A helix-borne phenylalanine, set among leucine, valine and alanine side chains, marked the site in this study. The target was a Fido domain-containing protein from Ignavibacteria, possibly a single domain of it, and the binder was a nanobody, numbered here sequentially along its chain.

Target sequence: MRPQVGYYNNIIEEAAALMESLAMNHSFLDGNKRVSFFAADVFLRINGFYISCDSEEANDFYVRNLSEHNFSFKVIFDWLEKRVKNI

Starting nanobody: QVQLVESGGGLVQAGGSLRLACIASGRTFSIKAMAWFRQAPGKEREFVAAINWRGDNTYYGESVKGRFTISRDNAKNTVYLQMNRLKPEDTAVYFCAAIVRPRGSSSGPDLTIFWGQGTQVTVSS

Computed backbone of the complex, before any changes:
Amino acid sequence: MRPQVGYYNNIIEEAAALMESLAMNHSFLDGNKRVSFFAADVFLRINGFYISCDSEEANDFYVRNLSEHNFSFKVIFDWLEKRVKNI
Amino acid sequence: QVQLVESGGGLVQAGGSLRLACIASGRTFSIKAMAWFRQAPGKEREFVAAINWRGDNTYYGESVKGRFTISRDNAKNTVYLQMNRLKPEDTAVYFCAAIVRPRGSSSGPDLTIFWGQGTQVTVSS
Repeated sequence: MRPQVGYYNNIIEEAAALMESLAMNHSFLDGNKRVSFFAADVFLRINGFYISCDSEEANDFYVRNLSEHNFSFKVIFDWLEKRVKNI
Repeated sequence: QVQLVESGGGLVQAGGSLRLACIASGRTFSIKAMAWFRQAPGKEREFVAAINWRGDNTYYGESVKGRFTISRDNAKNTVYLQMNRLKPEDTAVYFCAAIVRPRGSSSGPDLTIFWGQGTQVTVSS
């Protein structure tokens, strides 16, 4: 049971790390936010999951947390954990 | 640490086909997935297709679904994009991307993405 929970959490953790890495890149512009989100969502989908949210909700998350200097692994993981669903 | 080289771009008439290839090389890395993105002039880079590096799970952008096919050859560290029934709106620079686990992160969640330099695809009417 713990290996299955660890696998689920590992996938979400990997997606969060990817989002953080892409969003914190020096070249991150408005277009890069969309690429960052899509890269994480694509990674999740090819592993049997997806991010359940609309585009406005995702954009608000990025804008708010980047402007507040709060776009960290823990913040991203907590946000994803509430929204990641099985396909 | 990972180098991606795209090839296969060019000029093609609408309705035609092209096949892109992207070869991944580098000292050490563990590829988790590879993908294609594209960027037309004055537009944001958009997702095209992705494939995991184990198994055959694929995912496509809505505008290319049914026309493009992504595939891989792990022995050659290569991903392909077969583009059929090309339209002028497919004109863009196509970028290969690799989602990888960096060397020394064998057990952690750390993933990053590397991008190729891009290859131009031009679809004339």

Every structure and outcome below is a computed prediction, unsupported by any affinity measurement. In the starting model, the nanobody's CDR3 lay across the target's Glu14, Leu18, Leu22 and Phe43. CDR2 and the adjoining framework met the target's Val42, Arg45 and Ile46, while framework Glu44 formed a salt bridge with the target's Arg34. A script chose the replacements, and each step was built on, and compared with, the best design so far.

## Step 1: Position 59

The first replacement was tyrosine 59 to arginine, in CDR2, where the ring had rested against the target's Val42 and Arg45. It was predicted to be damaging. The arginine hydrogen-bonded to the backbone of Arg45 and reached the target's Ile87, but left Val42. A flexible, positive side chain was probably a poor substitute for a flat ring beside another arginine.

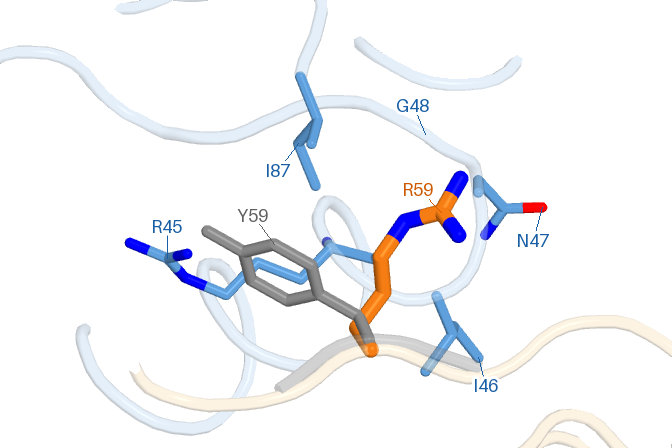
Tyrosine 59 to arginine near the target's Arg45, Ile46 and Ile87, with the old binder laid onto the new pose; in the close-ups the old side chain is gray, the new one orange and target residues blue. Dashes in these pictures mark polar contacts in a single prediction; the text goes by what most predictions agree on, which may be fewer bonds.

## Step 2: Position 99

In CDR3, isoleucine 99 to leucine altered a residue that packed against the target's Leu18 and Phe43. Predicted binding was weaker. Leucine kept the same partners, so the contacts did not explain the loss, although its different branching may have fitted the hydrophobic surface less well.

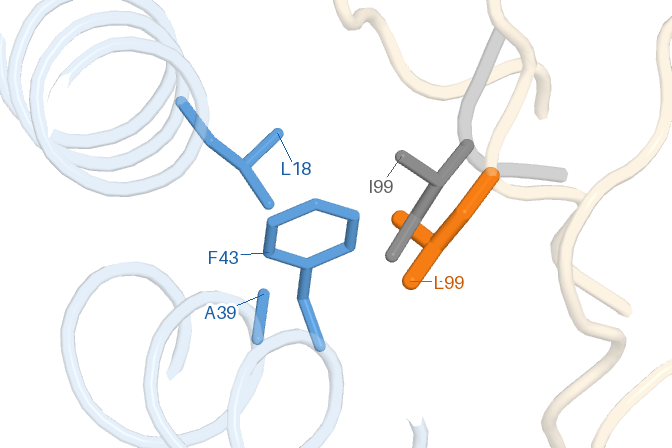
Isoleucine 99 to leucine, with the target's Leu18, Ala39 and Phe43.

## Step 3: Position 109

Proline 109 to isoleucine changed a CDR3 residue lying against the target's Glu13, Glu14 and Phe73. The replacement was predicted to be neutral and was not kept. Isoleucine met the same residues, and the binder's Leu111 gained contact with the target's Leu18. The proline ring was apparently dispensable.

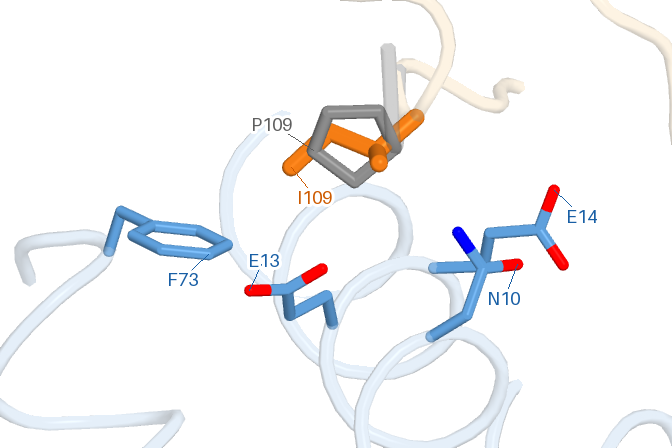
Proline 109 to isoleucine, with the target's Asn10, Glu13, Glu14 and Phe73.

## Step 4: Positions 59 and 111

This step combined tyrosine 59 to histidine with leucine 111 to arginine. The tyrosine had touched the target's Val42 and Arg45, and the CDR3 leucine its Glu14 and Phe43. Together they were predicted to be deleterious. Histidine retained the tyrosine's partners, whereas arginine abandoned the leucine's and only grazed the target's Ser21, Asn25 and Ser27. The binder's Arg101 lost its salt bridge to Glu14, and Lys32 formed one instead. This step alone could not apportion the blame.

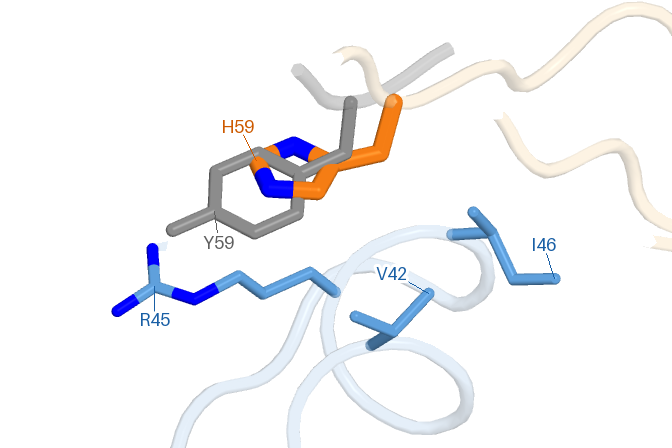
Tyrosine 59 to histidine, with the target's Val42, Arg45 and Ile46.

## Step 5: Position 111

Leucine 111 to arginine was then made alone, again removing the side chain that lay on the target's Glu14 and Phe43. It was predicted to be damaging. The pose shifted, the arginine merely brushed the target's Ser21 and Asn25, and the binder's Pro109 lost contact with Glu13 and Glu14. Despite the acidic residues nearby, this position seemed to need a nonpolar group against Phe43.

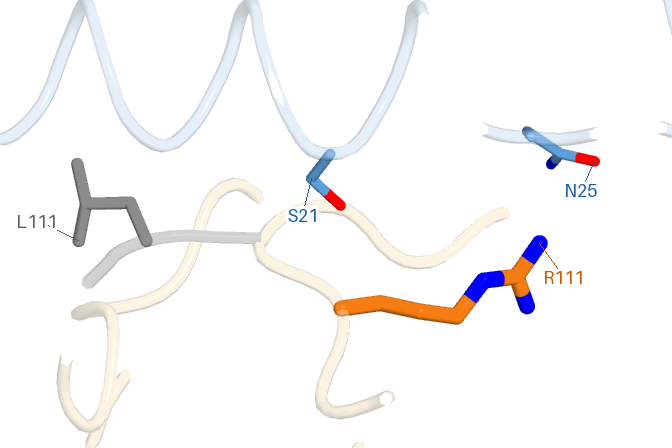
Leucine 111 to arginine near the target's Ser21 and Asn25, with the old binder laid onto the new pose.

## Step 6: Position 99

Isoleucine 99 to tyrosine returned to the CDR3 residue facing the target's Leu18 and Phe43. The replacement was predicted to be advantageous, and this became the best design so far. Tyrosine kept both partners, packed against the target's Ala39 and hydrogen-bonded to its backbone. The binder's Leu111 and Ile113 also gained contact with Leu18. The ring probably filled the hydrophobic patch more completely, while its hydroxyl offered a polar anchor that neither isoleucine nor leucine could supply.

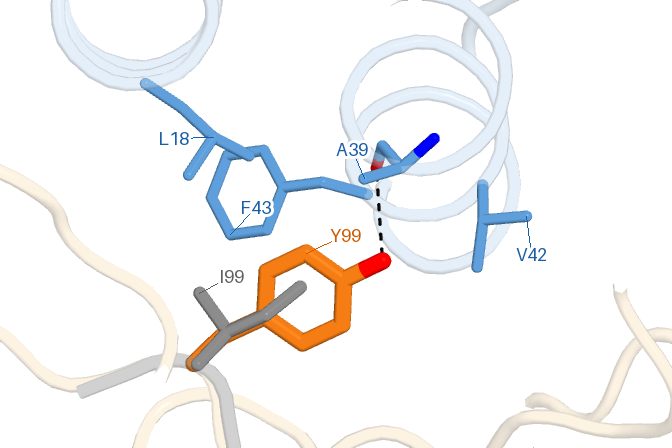
Isoleucine 99 to tyrosine, with the target's Leu18, Ala39, Val42 and Phe43.

## Step 7: Positions 32 and 110

Lysine 32 to arginine, in CDR1, came with aspartate 110 to phenylalanine, in CDR3. The lysine had only skimmed the target's Glu14 and Phe43, and the aspartate its Ala17. Predicted binding was about the same, and neither replacement was retained. Arg32 formed a salt bridge with Glu14 and leaned on Phe43, while Phe110 stayed marginal. The added contacts brought no evident net gain.

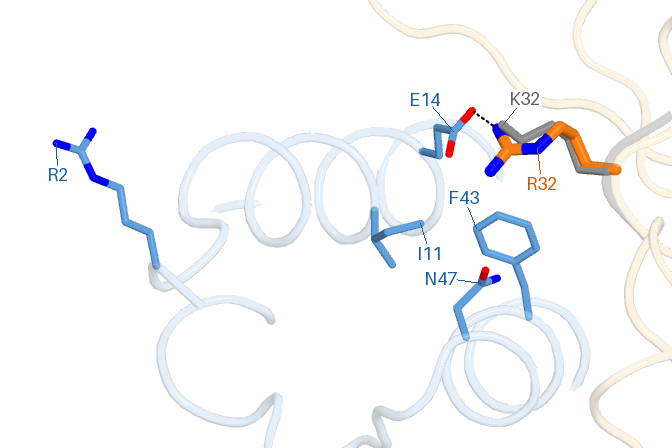
Lysine 32 to arginine, with target residues including Glu14, Phe43 and Asn47.

## Step 8: Position 99

Tyrosine 99 to glycine removed the side chain that engaged the target's Leu18, Ala39 and Phe43. This was predicted to be severely deleterious. The pose moved, glycine made only faint contact with the target's Phe38, and the binder's Leu111 came away from Leu18. The loss of both packing and hydrogen bond, perhaps with a looser loop, suggested that this side chain helped to seat CDR3.

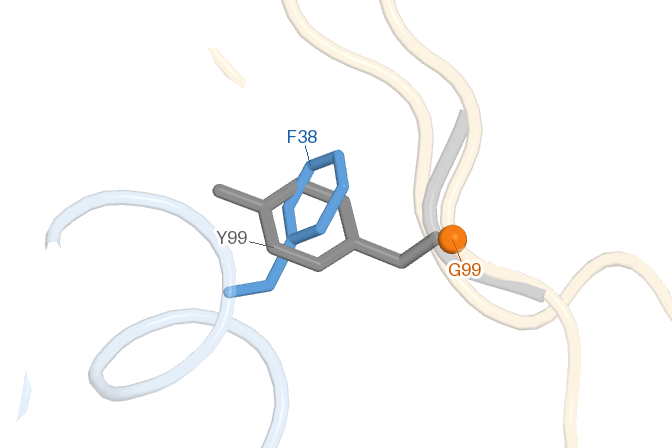
Tyrosine 99 to glycine near the target's Phe38, with the old binder laid onto the new pose.

## Step 9: Position 50

Alanine 50 to valine enlarged a CDR2 residue that had scarcely reached the target's Val42 and Ile46. It was predicted to be tolerated, without advantage, and was set aside. Valine packed against both residues, so there seemed to be room for it but little to gain by filling the space.

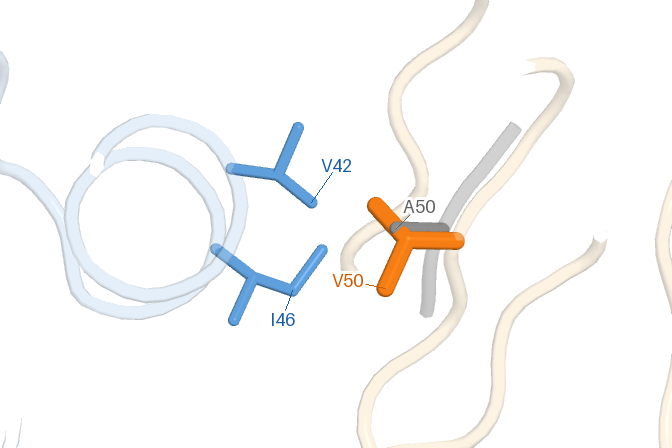
Alanine 50 to valine, with the target's Val42 and Ile46.

## Step 10: Position 57

Asparagine 57 to tyrosine replaced a CDR2 amide that touched the target's Ile46 and hydrogen-bonded to its backbone. Predicted binding weakened. The ring spread over the target's Ile46, Asn47 and Gly48, but the hydrogen bond disappeared. Broader contact probably could not repay the loss of a well-placed polar interaction.

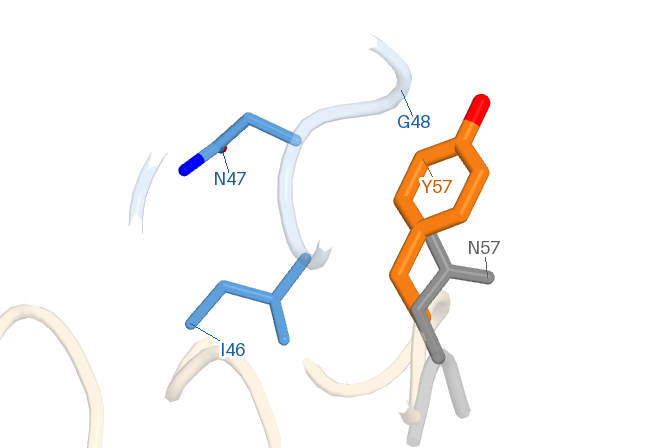
Asparagine 57 to tyrosine, with the target's Ile46, Asn47 and Gly48.

## Step 11: Position 110

Aspartate 110 to phenylalanine was next made on its own, at the CDR3 position that grazed the target's Ala17. It was predicted to be neutral and was not adopted. The phenylalanine was no more engaged than the aspartate, which suggested that this side chain lay largely outside the interface.

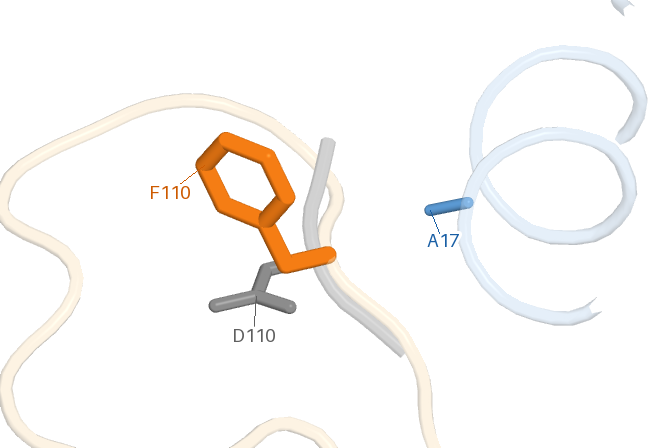
Aspartate 110 to phenylalanine, with the target's Ala17.

## Step 12: Position 59

The next replacement was tyrosine 59 to proline. In the best design so far, the tyrosine lay against the target's Val42 and Arg45 and also hydrogen-bonded to Arg45. The change was predicted to be damaging. Proline touched Arg45 and Ile46 but gave up Val42 and the hydrogen bond. It offered no flat face, and its constrained backbone may have disturbed the binder's strand.

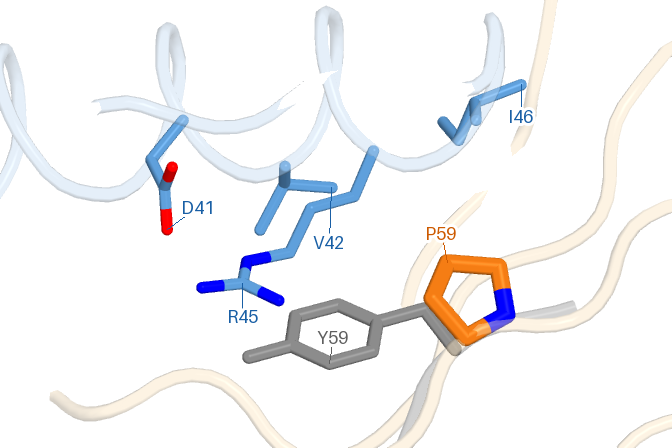
Tyrosine 59 to proline, with the target's Asp41, Val42, Arg45 and Ile46.

## Step 13: Position 59

Tyrosine 59 to histidine, now unaccompanied, put a smaller ring where tyrosine had met the target's Val42 and Arg45. It was predicted to be tolerated, and the tyrosine stayed. Histidine kept only the packing against Arg45, so neither the Val42 contact nor the hydrogen bond appeared essential. A flat ring against Arg45 may have been what arginine and proline had lacked.

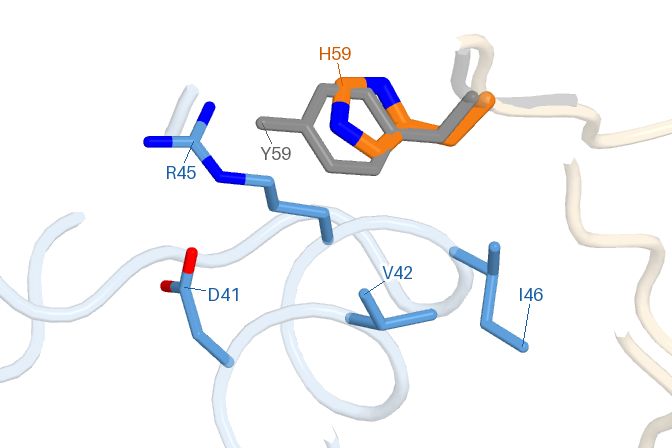
Tyrosine 59 to histidine, with the target's Asp41, Val42, Arg45 and Ile46.

## Step 14: Position 112

Threonine 112 to aspartate changed a CDR3 residue that had hydrogen-bonded to the target's Ser21 at the start but now only brushed Ser21 and Leu18. Predicted binding was stronger, and this variant became the best design so far. Aspartate restored a hydrogen bond to Ser21, although the binder's Asn57 lost its packing against Ile46. A carboxylate is a good acceptor for a serine hydroxyl, which probably accounted for the gain.

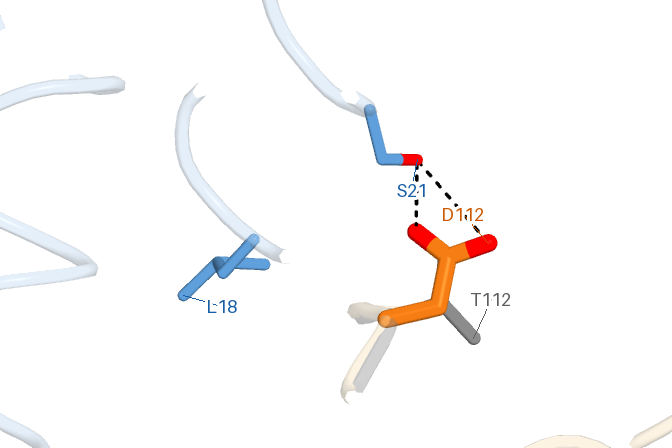
Threonine 112 to aspartate, with the target's Leu18 and Ser21.

## Step 15: Position 108

Glycine 108 to proline altered a CDR3 residue with no consistent target contact. It was predicted to be deleterious, even though proline came to rest on the target's Glu13 and Phe73. The contacts gave no explanation, but the loop may have needed a backbone conformation open to glycine and closed to proline.

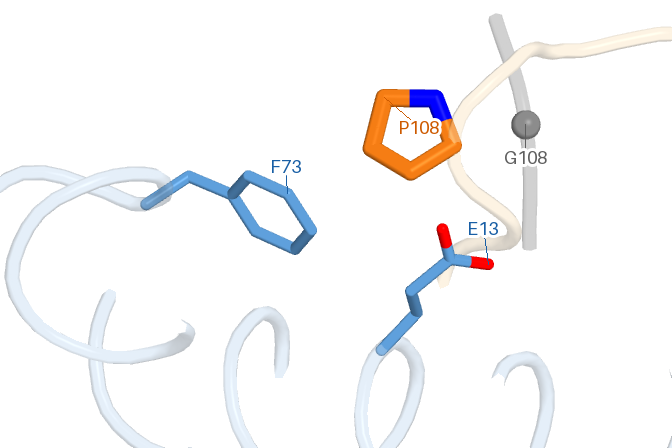
Glycine 108 to proline, with the target's Glu13 and Phe73.

## Step 16: Position 109

Proline 109 to leucine replaced a ring that by now lay against the target's Asn10, Glu13 and Glu14. Predicted binding was weaker. Leucine kept all those partners, and the binder's Asn57 regained its packing on Ile46. Since isoleucine had been tolerated in an earlier background, neither losing proline nor adding a nonpolar group readily explained the result.

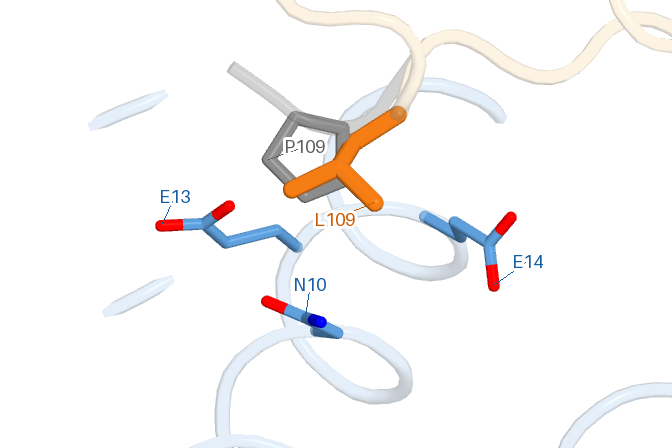
Proline 109 to leucine, with the target's Asn10, Glu13 and Glu14.

## Step 17: Positions 59 and 110

Tyrosine 59 to tryptophan was paired with aspartate 110 to valine. The tyrosine had packed on the target's Val42 and Arg45, hydrogen-bonding to the latter, while the aspartate had skimmed Glu14 and Ala17. The pair was predicted to be damaging. Tryptophan retained only the packing on Arg45, valine settled against Glu14, and the binder's Pro109 lost its hold on Asn10, Glu13 and Glu14. Either an oversized ring or a displaced CDR3 could have been responsible.

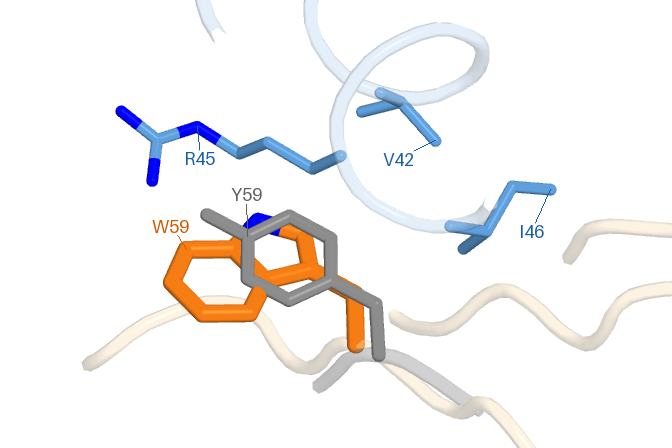
Tyrosine 59 to tryptophan, with the target's Val42, Arg45 and Ile46.

## Step 18: Position 32

Lysine 32 to glutamate reversed the charge of a CDR1 residue that, in the best design so far, formed a salt bridge with the target's Glu14. It was predicted to be strongly deleterious. No reliable pose emerged, so new contacts could not be assigned. Repulsion between the two glutamates was a plausible cause, and fitted the earlier tolerance of arginine here.

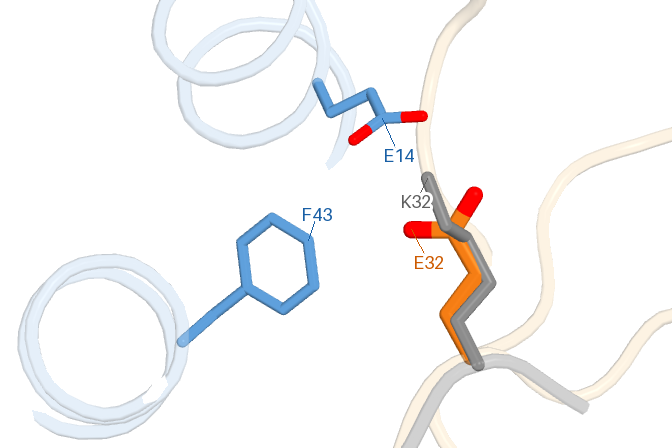
Lysine 32 to glutamate near the target's Glu14 and Phe43, with the variant laid onto the earlier design's pose.

## Step 19: Positions 109 and 113

Proline 109 to arginine and isoleucine 113 to methionine were made together in CDR3. The proline had touched the target's Asn10, Glu13 and Glu14, and the isoleucine its Leu18 and Leu22. The combination was predicted to be beneficial and was kept. Arg109 lay against the target's Phe73, while Met113 held Leu22 and exchanged Leu18 for Ala39. The binder's Lys32 and Ala33 packed on Phe43, and the backbone of its Gly108 hydrogen-bonded to Asn10. Lys32 lost its salt bridge, however, and the binder's Asn52 let go of Ile46. Closer packing around Phe43 may have outweighed these losses, but neither replacement could be credited alone.

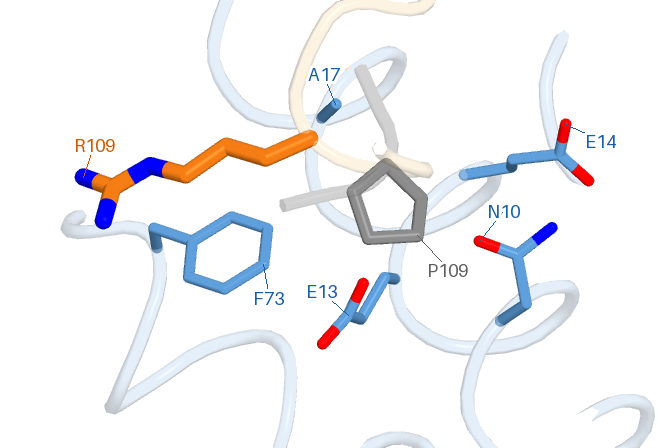
Proline 109 to arginine, with the target's Asn10, Glu13, Glu14, Ala17 and Phe73.

The best design overall carried Tyr99, Arg109, Asp112 and Met113, all in CDR3. Its predicted binding was far stronger than that of the starting nanobody, and its interface was modelled with confidence.

Final nanobody: QVQLVESGGGLVQAGGSLRLACIASGRTFSIKAMAWFRQAPGKEREFVAAINWRGDNTYYGESVKGRFTISRDNAKNTVYLQMNRLKPEDTAVYFCAAYVRPRGSSSGRDLDMFWGQGTQVTVSS

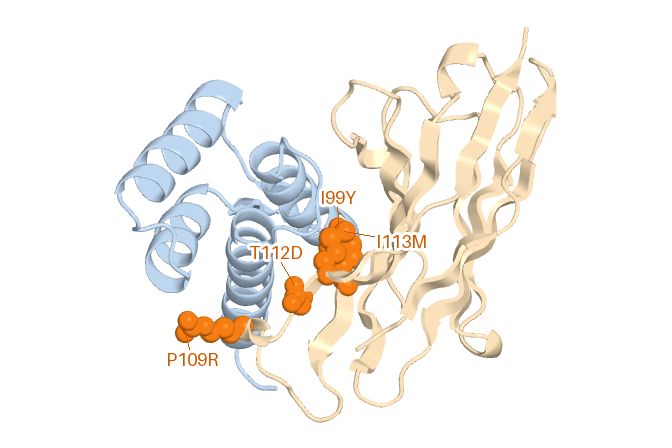
The whole final complex, with the target pale blue, the binder pale orange and the side chains that differ from the start as orange spheres.

Above all, the predictions favored covering the target's hydrophobic patch of Leu18, Leu22, Ala39 and Phe43. Tyrosine served best among the residues tried at binder position 99, combining packing with a hydrogen bond to the Ala39 backbone, and leucine suited position 111 beside it. Methionine 113 and arginine 109 were favored as a pair.

Around that patch, the predictions favored aspartate at binder position 112 for the target's Ser21, asparagine at 57 for the Ile46 backbone, and tyrosine or histidine at 59 against Arg45. Lysine or arginine suited position 32 near the target's Glu14, although a salt bridge from that position was not required. The final model also retained salt bridges from the binder's Arg101 to Glu14 and from its Glu44 to Arg34, neither tested by replacement.

The replacements the predictions most disfavored were glutamate at binder position 32 and glycine at 99. They also argued against leucine at 99 or 109, arginine at 59 or 111, proline at 59 or 108, and tyrosine at 57. Extra bulk alone at 50 or 110 brought no predicted benefit.